A single tyrosine gives this site its character. It stands on a helix of the target, next to a proline and close to a row of lysines, so one patch offers an aromatic ring, greasy surface and positive charge together. The target is a DDE-1 domain-containing protein, and the binder is a nanobody of 117 residues that meets the tyrosine with all three of its binding loops. Everything told here, structures and outcomes alike, was computed by a prediction model, and no experiment has tested it.

Target sequence: MVDTAEITFDAYTMCSFVPTLGSSRAIPLLLIGYRQGHDPTLVWLVPKNGISPSGLTEDPYYAKVLRDPHSYFTKKLNKYIEETGSTKRGIEMLIDCHQNHLAFTEFAHMNEVPFKHPIEVELIGAS
Starting nanobody: EVQLVESGGGLVQPGGSLRLSCAASGGTISLFAVGWFRQAPGKEREFVAAIDQIIGYTAYADSVKGRFTISADNSKNTAYLQMNSLKPEDTAVYYCAKIYLGEATDWGQGTLVTVSS

Co-folded model of the target and the binder:
């Protein structure tokens, strides 16, 4: 069991959904945290079982992402980590492959997590 | 950087079939979502079909459901659009693109499909 108040990341990125390309409006979805030697940490900023796409998108692809973000990001990250052989490079590949309606902050180190009360924290690949 | 090149367009009679190809280079086709789009003269580009192999997702515009099938052959690093029961209103330049590329300047030259008697 992992207490988020005690976790620091070597690097992290925050992913947001941007309903209109080119707009500054963004809805934070999750933070993806990297620690050397560990599986990625997903810190959910919305319920991981999703949010309604109504009023946010008419695109069926992004509606699927919003309705089931856990499955989307877990499958993408697991595949990219498998393909690159590296947790860090797998996260970087996710960022590089997603630039339209999914916007990522710079993948960078911070001394402490920028939040205290996430909705849910999940470790990928903990089996 | 991934490049996607469309091919397979041509002239076909109404009711006929064509298969379009979207060949990828500089990246592996199974690692990103691929979409087909089309643009008829004087009209806006519209979505046709998409495939995302990682999440097991396919989608089609209502106007092509049941007639068009998107697929991929990873051994050839190529996605395909099988177009059956073609109609004159399917006449357009067809483009393939990574789904998350949203700018017109990211589009290739496309492949022309003409459905005419």
């Amino acid at each position: 069991m992992v207490d988020t108040a005690e976790i620091t990341f070597d690097a992290y990125t925050m992913c947001s959904f941007v309903p209109t390309l080119g707009s500054s409006r963004a809805i934070p979805l999750l933070l993806i945290g990297y620690r050397q030697g560990h599986d990625p940490t997903l810190v959910w900023l919305v319920p991981k079982n999703g949010i309604s796409p109504s009023g946010l998108t008419e695109d069926p692809y992004y509606a699927k992402v919003l309705r089931d973000p856990h499955s989307y990001f877990t499958k993408k990250l697991n595949k990219y980590i498998e393909e690159t052989g590296s947790t860090k490079r797998g996260i970087e590949m996710l960022i590089d492959c997603h630039q339209n309606h999914l916007a990522f902050t710079e993948f960078a180190h911070m001394n402490e997590v920028p939040f205290k009360h996430p909705i849910e924290v999940e470790l990928i690949g903990a089996s | 950087e991934v490049q996607l090149v469309e091919s397979g367009g041509g002239l076909v009679q109404p009711g006929g079939s064509l298969r379009l190809s979207c060949a990828a280079s500089g990246g592996t086709i199974s690692l990103f979502a691929v979409g087909w789009f089309r643009q008829a003269p004087g009209k806006e580009r519209e979505f046709v079909a998409a495939i995302d192999q990682i999440i097991g997702y396919t989608a089609y515009a209502d106007s092509v459901k049941g007639r068009f099938t998107i697929s991929a052959d990873n051994s050839k690093n190529t996605a395909y659009l099988q177009m059956n029961s073609l109609k004159p209103e399917d006449t357009a330049v067809y483009y393939c693109a990574k789904i998350y590329l949203g700018e017109a300047t990211d589009w290739g030259q496309g492949t022309l499909v003409t459905v005419s008697s």

Residues are numbered sequentially along each chain, so the nanobody numbers follow no antibody scheme. The tyrosine is the target's Tyr61. In the starting model, the binder's Asp52, in the second loop, hydrogen-bonded to it and packed against it, while also forming a salt bridge with the target's Lys76. Ala33, Tyr57 and Ile99 touched Tyr61 too. Farther along, Leu31 and Ile54 lay among the target's Lys79 and Tyr80, and Ile55 sat by Lys64, Tyr72 and Lys75. In the third loop, Tyr100 covered the target's Cys97, His98 and Asn100. This design was the first parent.

The first round carried three mutations: Asp52 to Asn, Tyr100 to Asp and Leu101 to Glu. Together they were predicted to diminish binding severely, and the parent stayed. Asp52 had bridged Lys76 and Tyr61, Tyr100 had packed on Cys97, His98 and Asn100, and Leu101 had only grazed Asn100. The model found no dependable placement for the variant, so its new contacts cannot be read. Asn is uncharged and cannot keep a salt bridge with Lys76, which may have contributed, but the three changes were not separated.

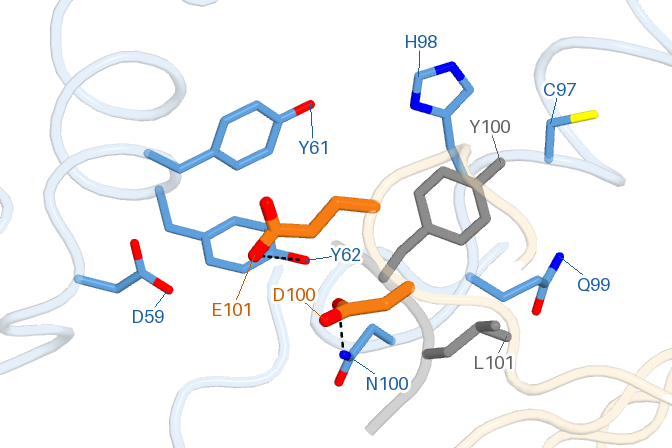
Tyr100 to Asp and Leu101 to Glu, old side chains in gray and new ones in orange, beside the target's Tyr61, Cys97, His98 and Asn100 in blue. Here and below, any dashes link polar atoms that lie close in one sampled model; some don't hold up in repeat predictions, and the text doesn't count them.

The second round tried one mutation, Ile55 to Phe. The modelled interface deteriorated sharply, and the parent was kept. Ile55, in the second loop, had packed against the target's Lys64, Tyr72 and Lys75. With Phe there, the prediction did not settle on a pose it could support. Phe is larger than Ile and may not have fitted among the side chains of this particular parent.

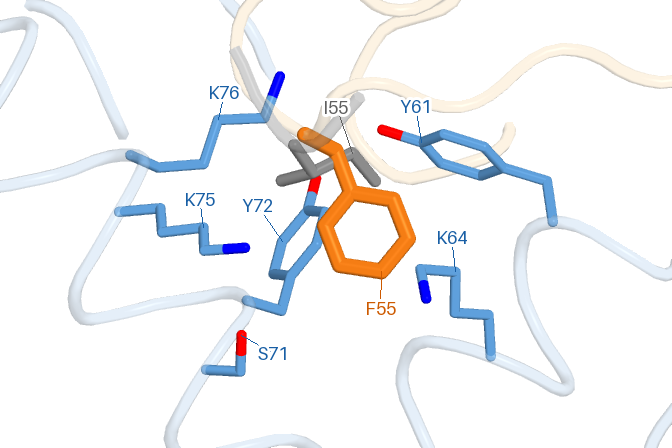
Ile55 to Phe, laid onto the parent's pose, near the target's Lys64, Ser71, Tyr72 and Lys75.

Next came Leu101 to Ala, alone. Predicted affinity rose, and the variant became the new parent. Both side chains merely brushed the target's Asn100, so direct contact at this position does not explain the gain. The differences lay nearby: the binder's Phe47 now rested on Pro60, Ile99 reached Tyr62 as well as Tyr61, and Tyr100 added Gln99. These extra contacts may account for the improvement.

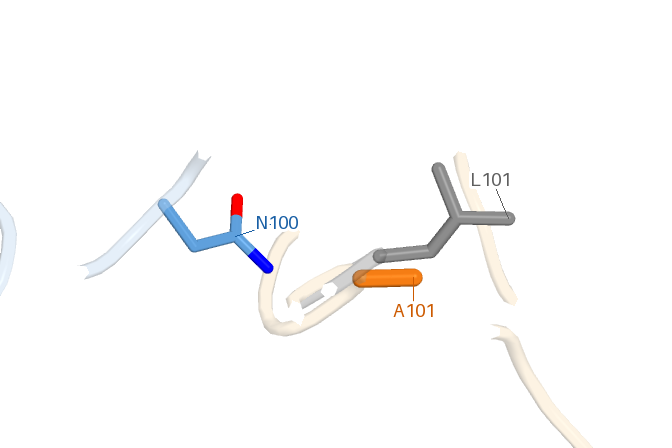
Leu101 to Ala, near the target's Asn100.

In the fourth round, Ile99 to Asn and Gly102 to Ser were made together. The pair was predicted to boost binding, and it was carried forward. Ile99 had packed on the target's Tyr61 and Tyr62; Asn99 instead hydrogen-bonded to Asn100 and packed on it. Gly102 had lightly touched Leu21 and Asn100, whereas Ser102 held nothing steadily. The whole pose shifted, giving Ile55 contact with Tyr61 and costing Phe47 its place on Pro60. A polar side chain suits a polar neighbor such as Asn100, a likely part of the gain, though the two mutations cannot be told apart.

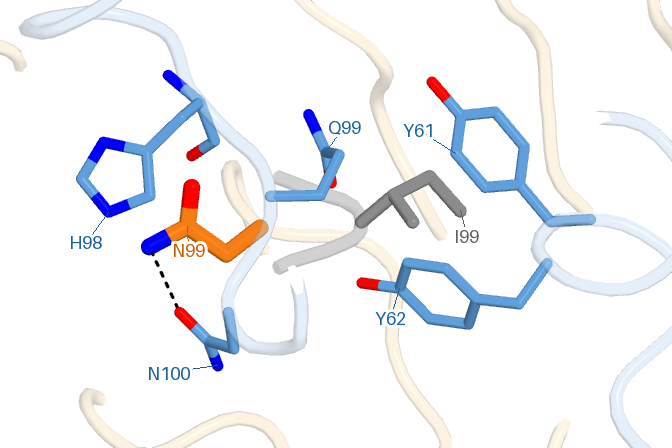
Ile99 to Asn, among the target's Tyr61, Tyr62, His98 and Asn100.

The fifth round combined Ile54 to Met with a return of Ser102 to Gly. The modelled interface deteriorated badly, and the parent stood. Ile54 had packed against Lys75, Lys76, Lys79 and Tyr80 of the target; Met54 kept all of these but Lys75. Gly102 regained only a faint touch on Asn100. One lost neighbor seems a small change for so large a predicted drop, and the contacts do not fully explain it.

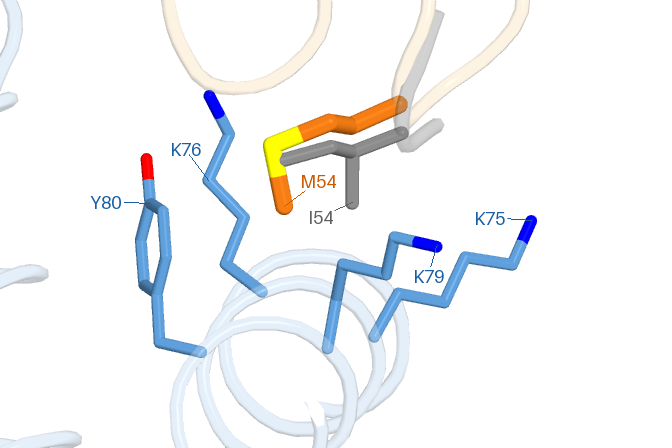
Ile54 to Met, beside the target's Lys75, Lys76, Lys79 and Tyr80.

Round six paired Leu31 to Thr with Tyr100 to Arg. Predicted affinity fell, and neither mutation was kept. Leu31, in the first loop, had packed on Lys79, Tyr80, Glu83 and Met93; Thr31 kept packing only on Met93, although the backbone hydrogen bond to Tyr80 survived. Tyr100 had hydrogen-bonded to the target's Asp59 and packed on Asp59 and Tyr61, and Arg100 replaced this with a salt bridge to Asp59. Thr is smaller and more polar than Leu, so lost greasy contact probably mattered, but the Arg may share the blame.

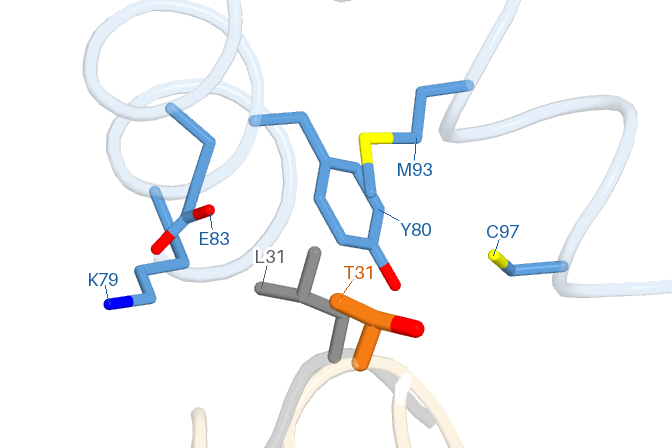
Leu31 to Thr, near the target's Lys79, Tyr80, Glu83 and Met93.

The seventh round joined Ile54 to Tyr and Asn99 to Thr. The outcome was a steep predicted loss of binding, and the parent remained. Ile54 had its packing among the three lysines and Tyr80, and Asn99 its hydrogen bond to Asn100. The variant yielded no trustworthy pose, so what replaced those contacts is unknown. Tyr is much bulkier than Ile and may not fit the same space; the part played by Thr99 remains open.

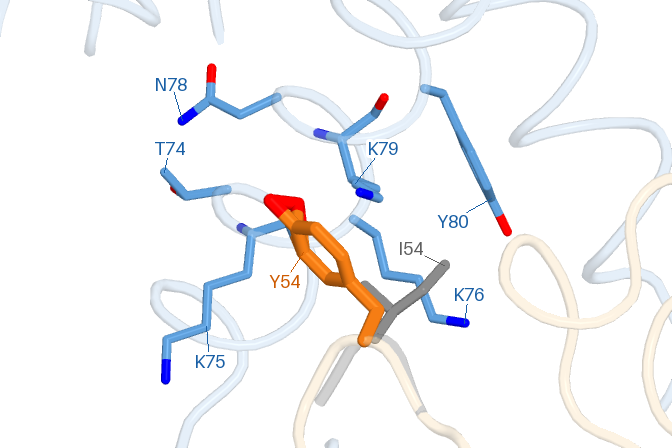
Ile54 to Tyr, among the target's Lys75, Lys76, Lys79 and Tyr80.

Round eight brought three mutations: Ile55 to Phe, Tyr57 to Ala and Ala101 to Met. The modelled interface improved, and this variant became the parent. Phe55 packed on the target's Lys64, Val65, Ser71 and Tyr72, where Ile55 had met Tyr61, Lys64, Tyr72 and Lys76. Tyr57 gave up its packing on Pro60 and Tyr61 and its side-chain hydrogen bond to the backbone of Tyr61; Ala57 just grazed Lys64. Met101 held no steady contact. Elsewhere, Phe47 returned to Pro60, Ala50 packed on Tyr61, and the backbone of Thr58 hydrogen-bonded to Lys64. The same Phe55 had fared poorly in the starting design. Shrinking Tyr57 may have made room for it, but no variant tested that separately.

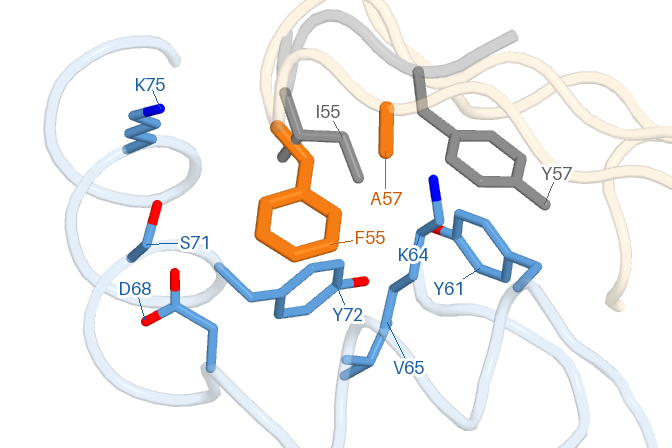
Ile55 to Phe and Tyr57 to Ala, near the target's Tyr61, Lys64, Val65, Ser71 and Tyr72.

In round nine, Thr58 to Glu was tried alone. Predicted affinity hardly moved, and the parent was retained. The backbone hydrogen bond from Thr58 to the target's Lys64 disappeared, and Glu58 only skimmed that lysine. Ala33 gained packing on Tyr61 and Ala59 on Lys64, which may have offset the loss.

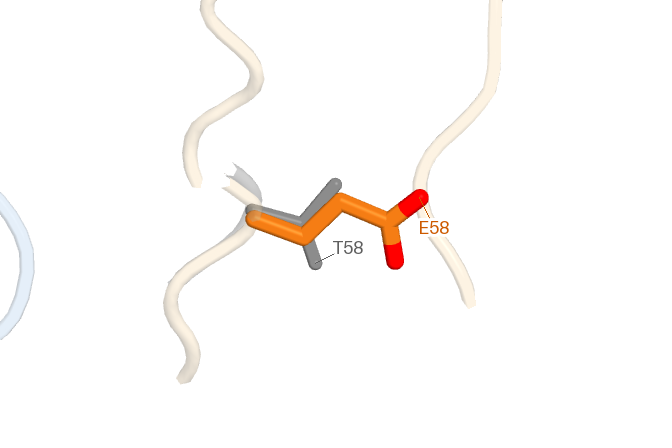
Thr58 to Glu, with no target residue close enough to be drawn.

The tenth round held Asn99 to Asp. It was predicted to leave binding essentially level, so the parent stayed. By now Asn99 made only light contact with the target's Tyr62, His98 and Asn100. Asp99 packed on Gln99 and formed a hydrogen bond between its backbone and that of Asn100. The two side chains are similar in size and both polar, which fits the even result.

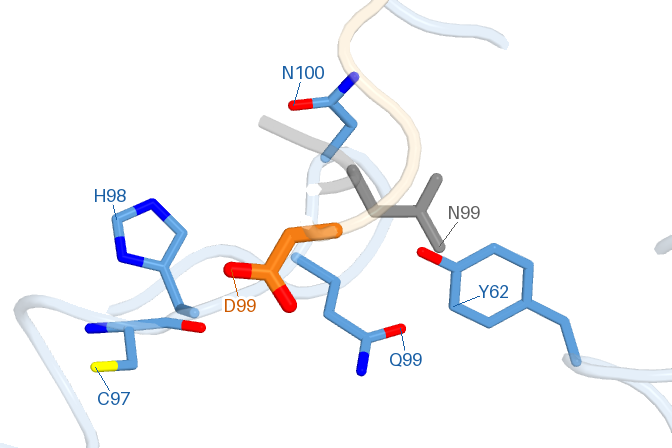
Asn99 to Asp, near the target's Tyr62, His98, Gln99 and Asn100.

Round eleven returned to position 58 with Thr58 to Val. Again the modelled interface was practically unchanged, and the parent was not replaced. Val58 lost the same backbone hydrogen bond to Lys64 and barely met that residue, while Ala33 and Ala59 made the same gains as with Glu. An acid and a greasy side chain gave matching results, so the side chain here probably matters little.

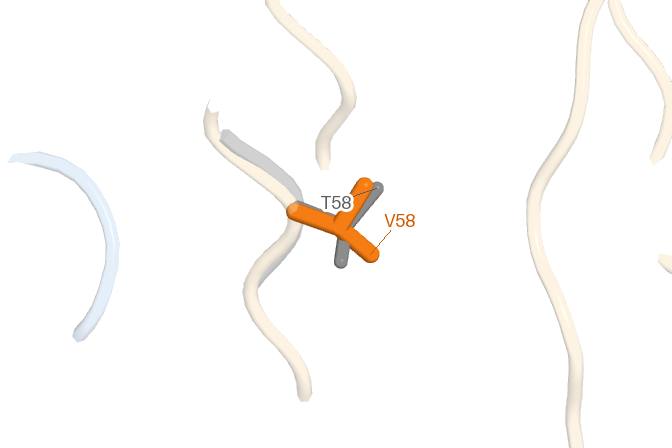
Thr58 to Val, with no target residue close enough to be drawn.

Round twelve changed Ile54 to Asp. Binding was predicted to diminish drastically, and the parent held. Asp54 still packed on the target's Lys76 and Lys79, but contact with Lys75 and Tyr80 was gone; Leu31 gained packing on Tyr80. An acid among lysines looks attractive on charge alone, yet the small, polar Asp probably could not replace the greasy contact of Ile.

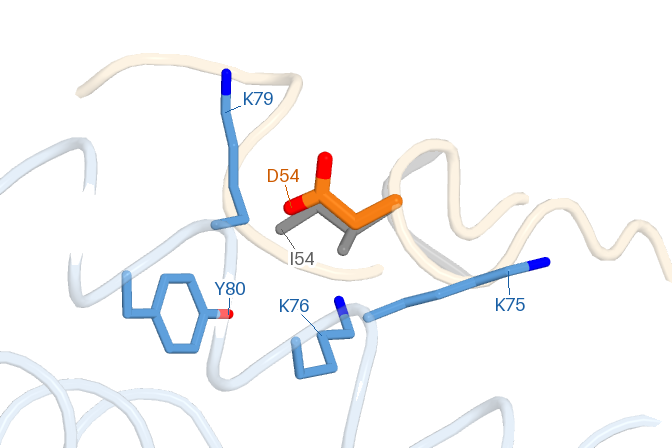
Ile54 to Asp, among the target's Lys75, Lys76, Lys79 and Tyr80.

Round thirteen combined Phe32 to Gln and Ala59 to Trp. The modelled interface collapsed, and the parent was kept. Phe32 had no steady contact with the target, while Ala59 packed on Pro60 and Tyr61. No reliable pose emerged for the variant. Trp is far larger than Ala and may have been too big for this close-packed spot, though the Gln was not tested separately.

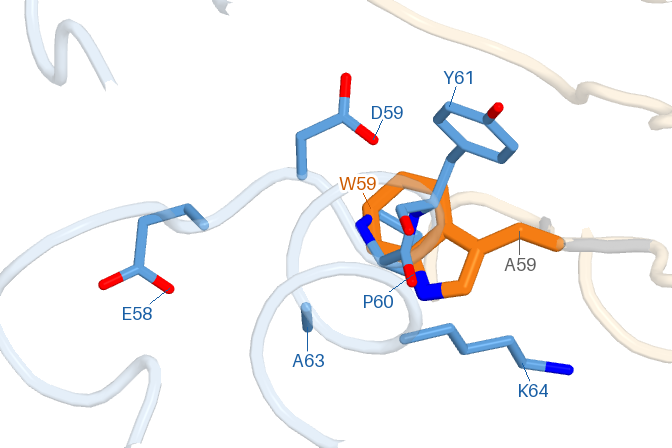
Ala59 to Trp, laid onto the parent's pose, near the target's Asp59, Pro60, Tyr61 and Lys64.

Round fourteen put Asp52 to Trp together with Phe55 to Met. Predicted affinity plunged, and the parent survived. Asp52 had still been supplying its salt bridge to Lys76 and its hydrogen bond to Tyr61, and Phe55 its packing on Lys64, Val65, Ser71 and Tyr72. The variant's placement was too uncertain to interpret. Trp has no charge to offer Lys76, a probable factor, but the effect of Met55 cannot be separated.

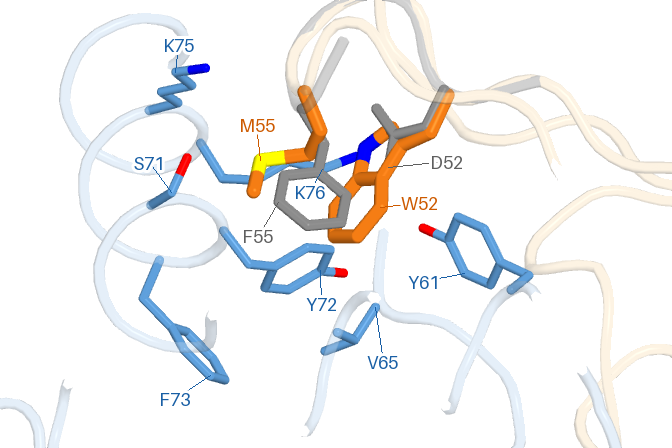
Phe55 to Met and Asp52 to Trp, laid onto the parent's pose, near the target's Tyr61, Val65, Ser71, Tyr72 and Lys76.

Round fifteen reversed Phe55 to Ile and Asn99 to Ile, and added Glu103 to Arg. The combination was predicted to weaken binding greatly, and the parent stayed. Ile55 packed on Tyr72, Lys75 and Lys76, losing Lys64, Val65 and Ser71. Ile99 packed on Tyr61, while position 103 had no steady target contact before or after. Less aromatic surface at position 55 may have hurt, but three changes came at once.

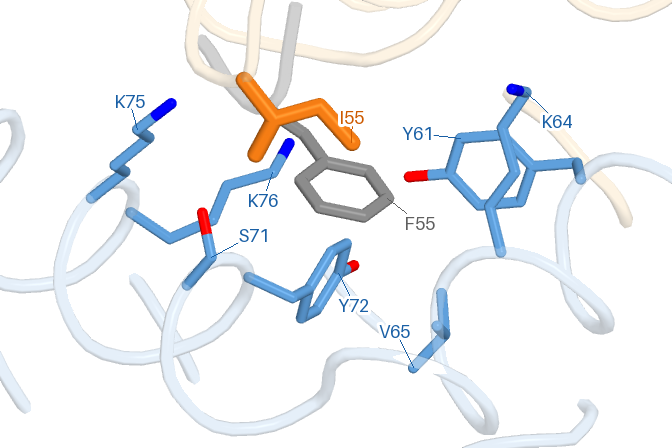
Phe55 to Ile, among the target's Lys64, Val65, Ser71, Tyr72 and Lys75.

Round sixteen tested Ile54 to Pro by itself. The modelled interface worsened severely, and the parent was unchanged. Ile54 had packed on Lys75, Lys76, Lys79 and Tyr80, and with Pro no pose could be trusted. Pro is rigid and may not let the loop keep its shape.

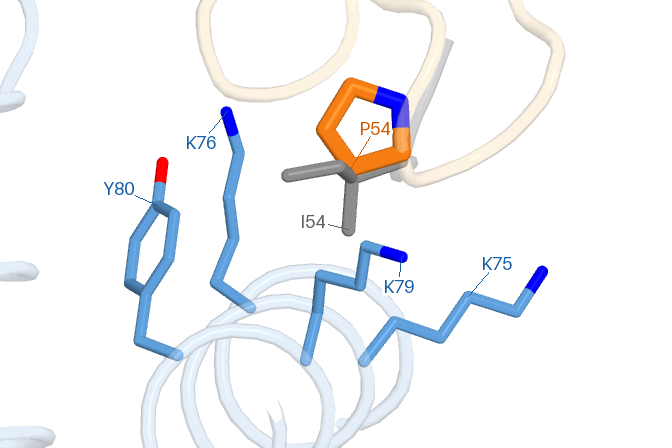
Ile54 to Pro, laid onto the parent's pose, near the target's Lys75, Lys76, Lys79 and Tyr80.

The best design overall was therefore the parent set in round eight. It differs from the start by Ile55 to Phe, Tyr57 to Ala, Ile99 to Asn, Leu101 to Met and Gly102 to Ser, and its predicted binding is far better.

Best design: EVQLVESGGGLVQPGGSLRLSCAASGGTISLFAVGWFRQAPGKEREFVAAIDQIFGATAYADSVKGRFTISADNSKNTAYLQMNSLKPEDTAVYYCAKNYMSEATDWGQGTLVTVSS

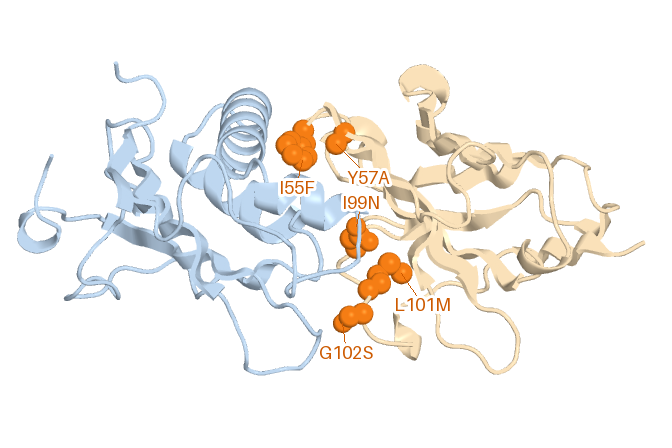
The whole complex, target in pale blue and nanobody in pale orange, with the side chains that differ from the start shown as orange spheres.

What this target wants, as far as the predictions go, is a second loop that fits closely around Tyr61 and the lysines. Position 54 gave the firmest lesson: they favor Ile, since Asp and Pro each failed alone, and Met and Tyr failed in company. Position 52 favors Asp, whose charge meets Lys76 while it also bonds to Tyr61; Asn and Trp both did poorly, though always alongside other changes. Position 55 favors a large aromatic, but only in the later background, with Ala57 and Met101 present; Phe placed in the starting design did badly. Position 59 appears to want a small residue beside Pro60 and Tyr61, and position 31 a greasy one beside Lys79, Glu83 and Met93, each with the doubt of a paired mutation. Position 58 is permissive.

The third loop carries little of the best model's steady contact. Asn or Asp serves equally at position 99, and Ala was favored over Leu at 101 when tested alone. The predictions advise against trading Ile54 for charge or rigidity, giving up the acid at 52, or judging a bulky side chain at 55 without regard to its neighbors.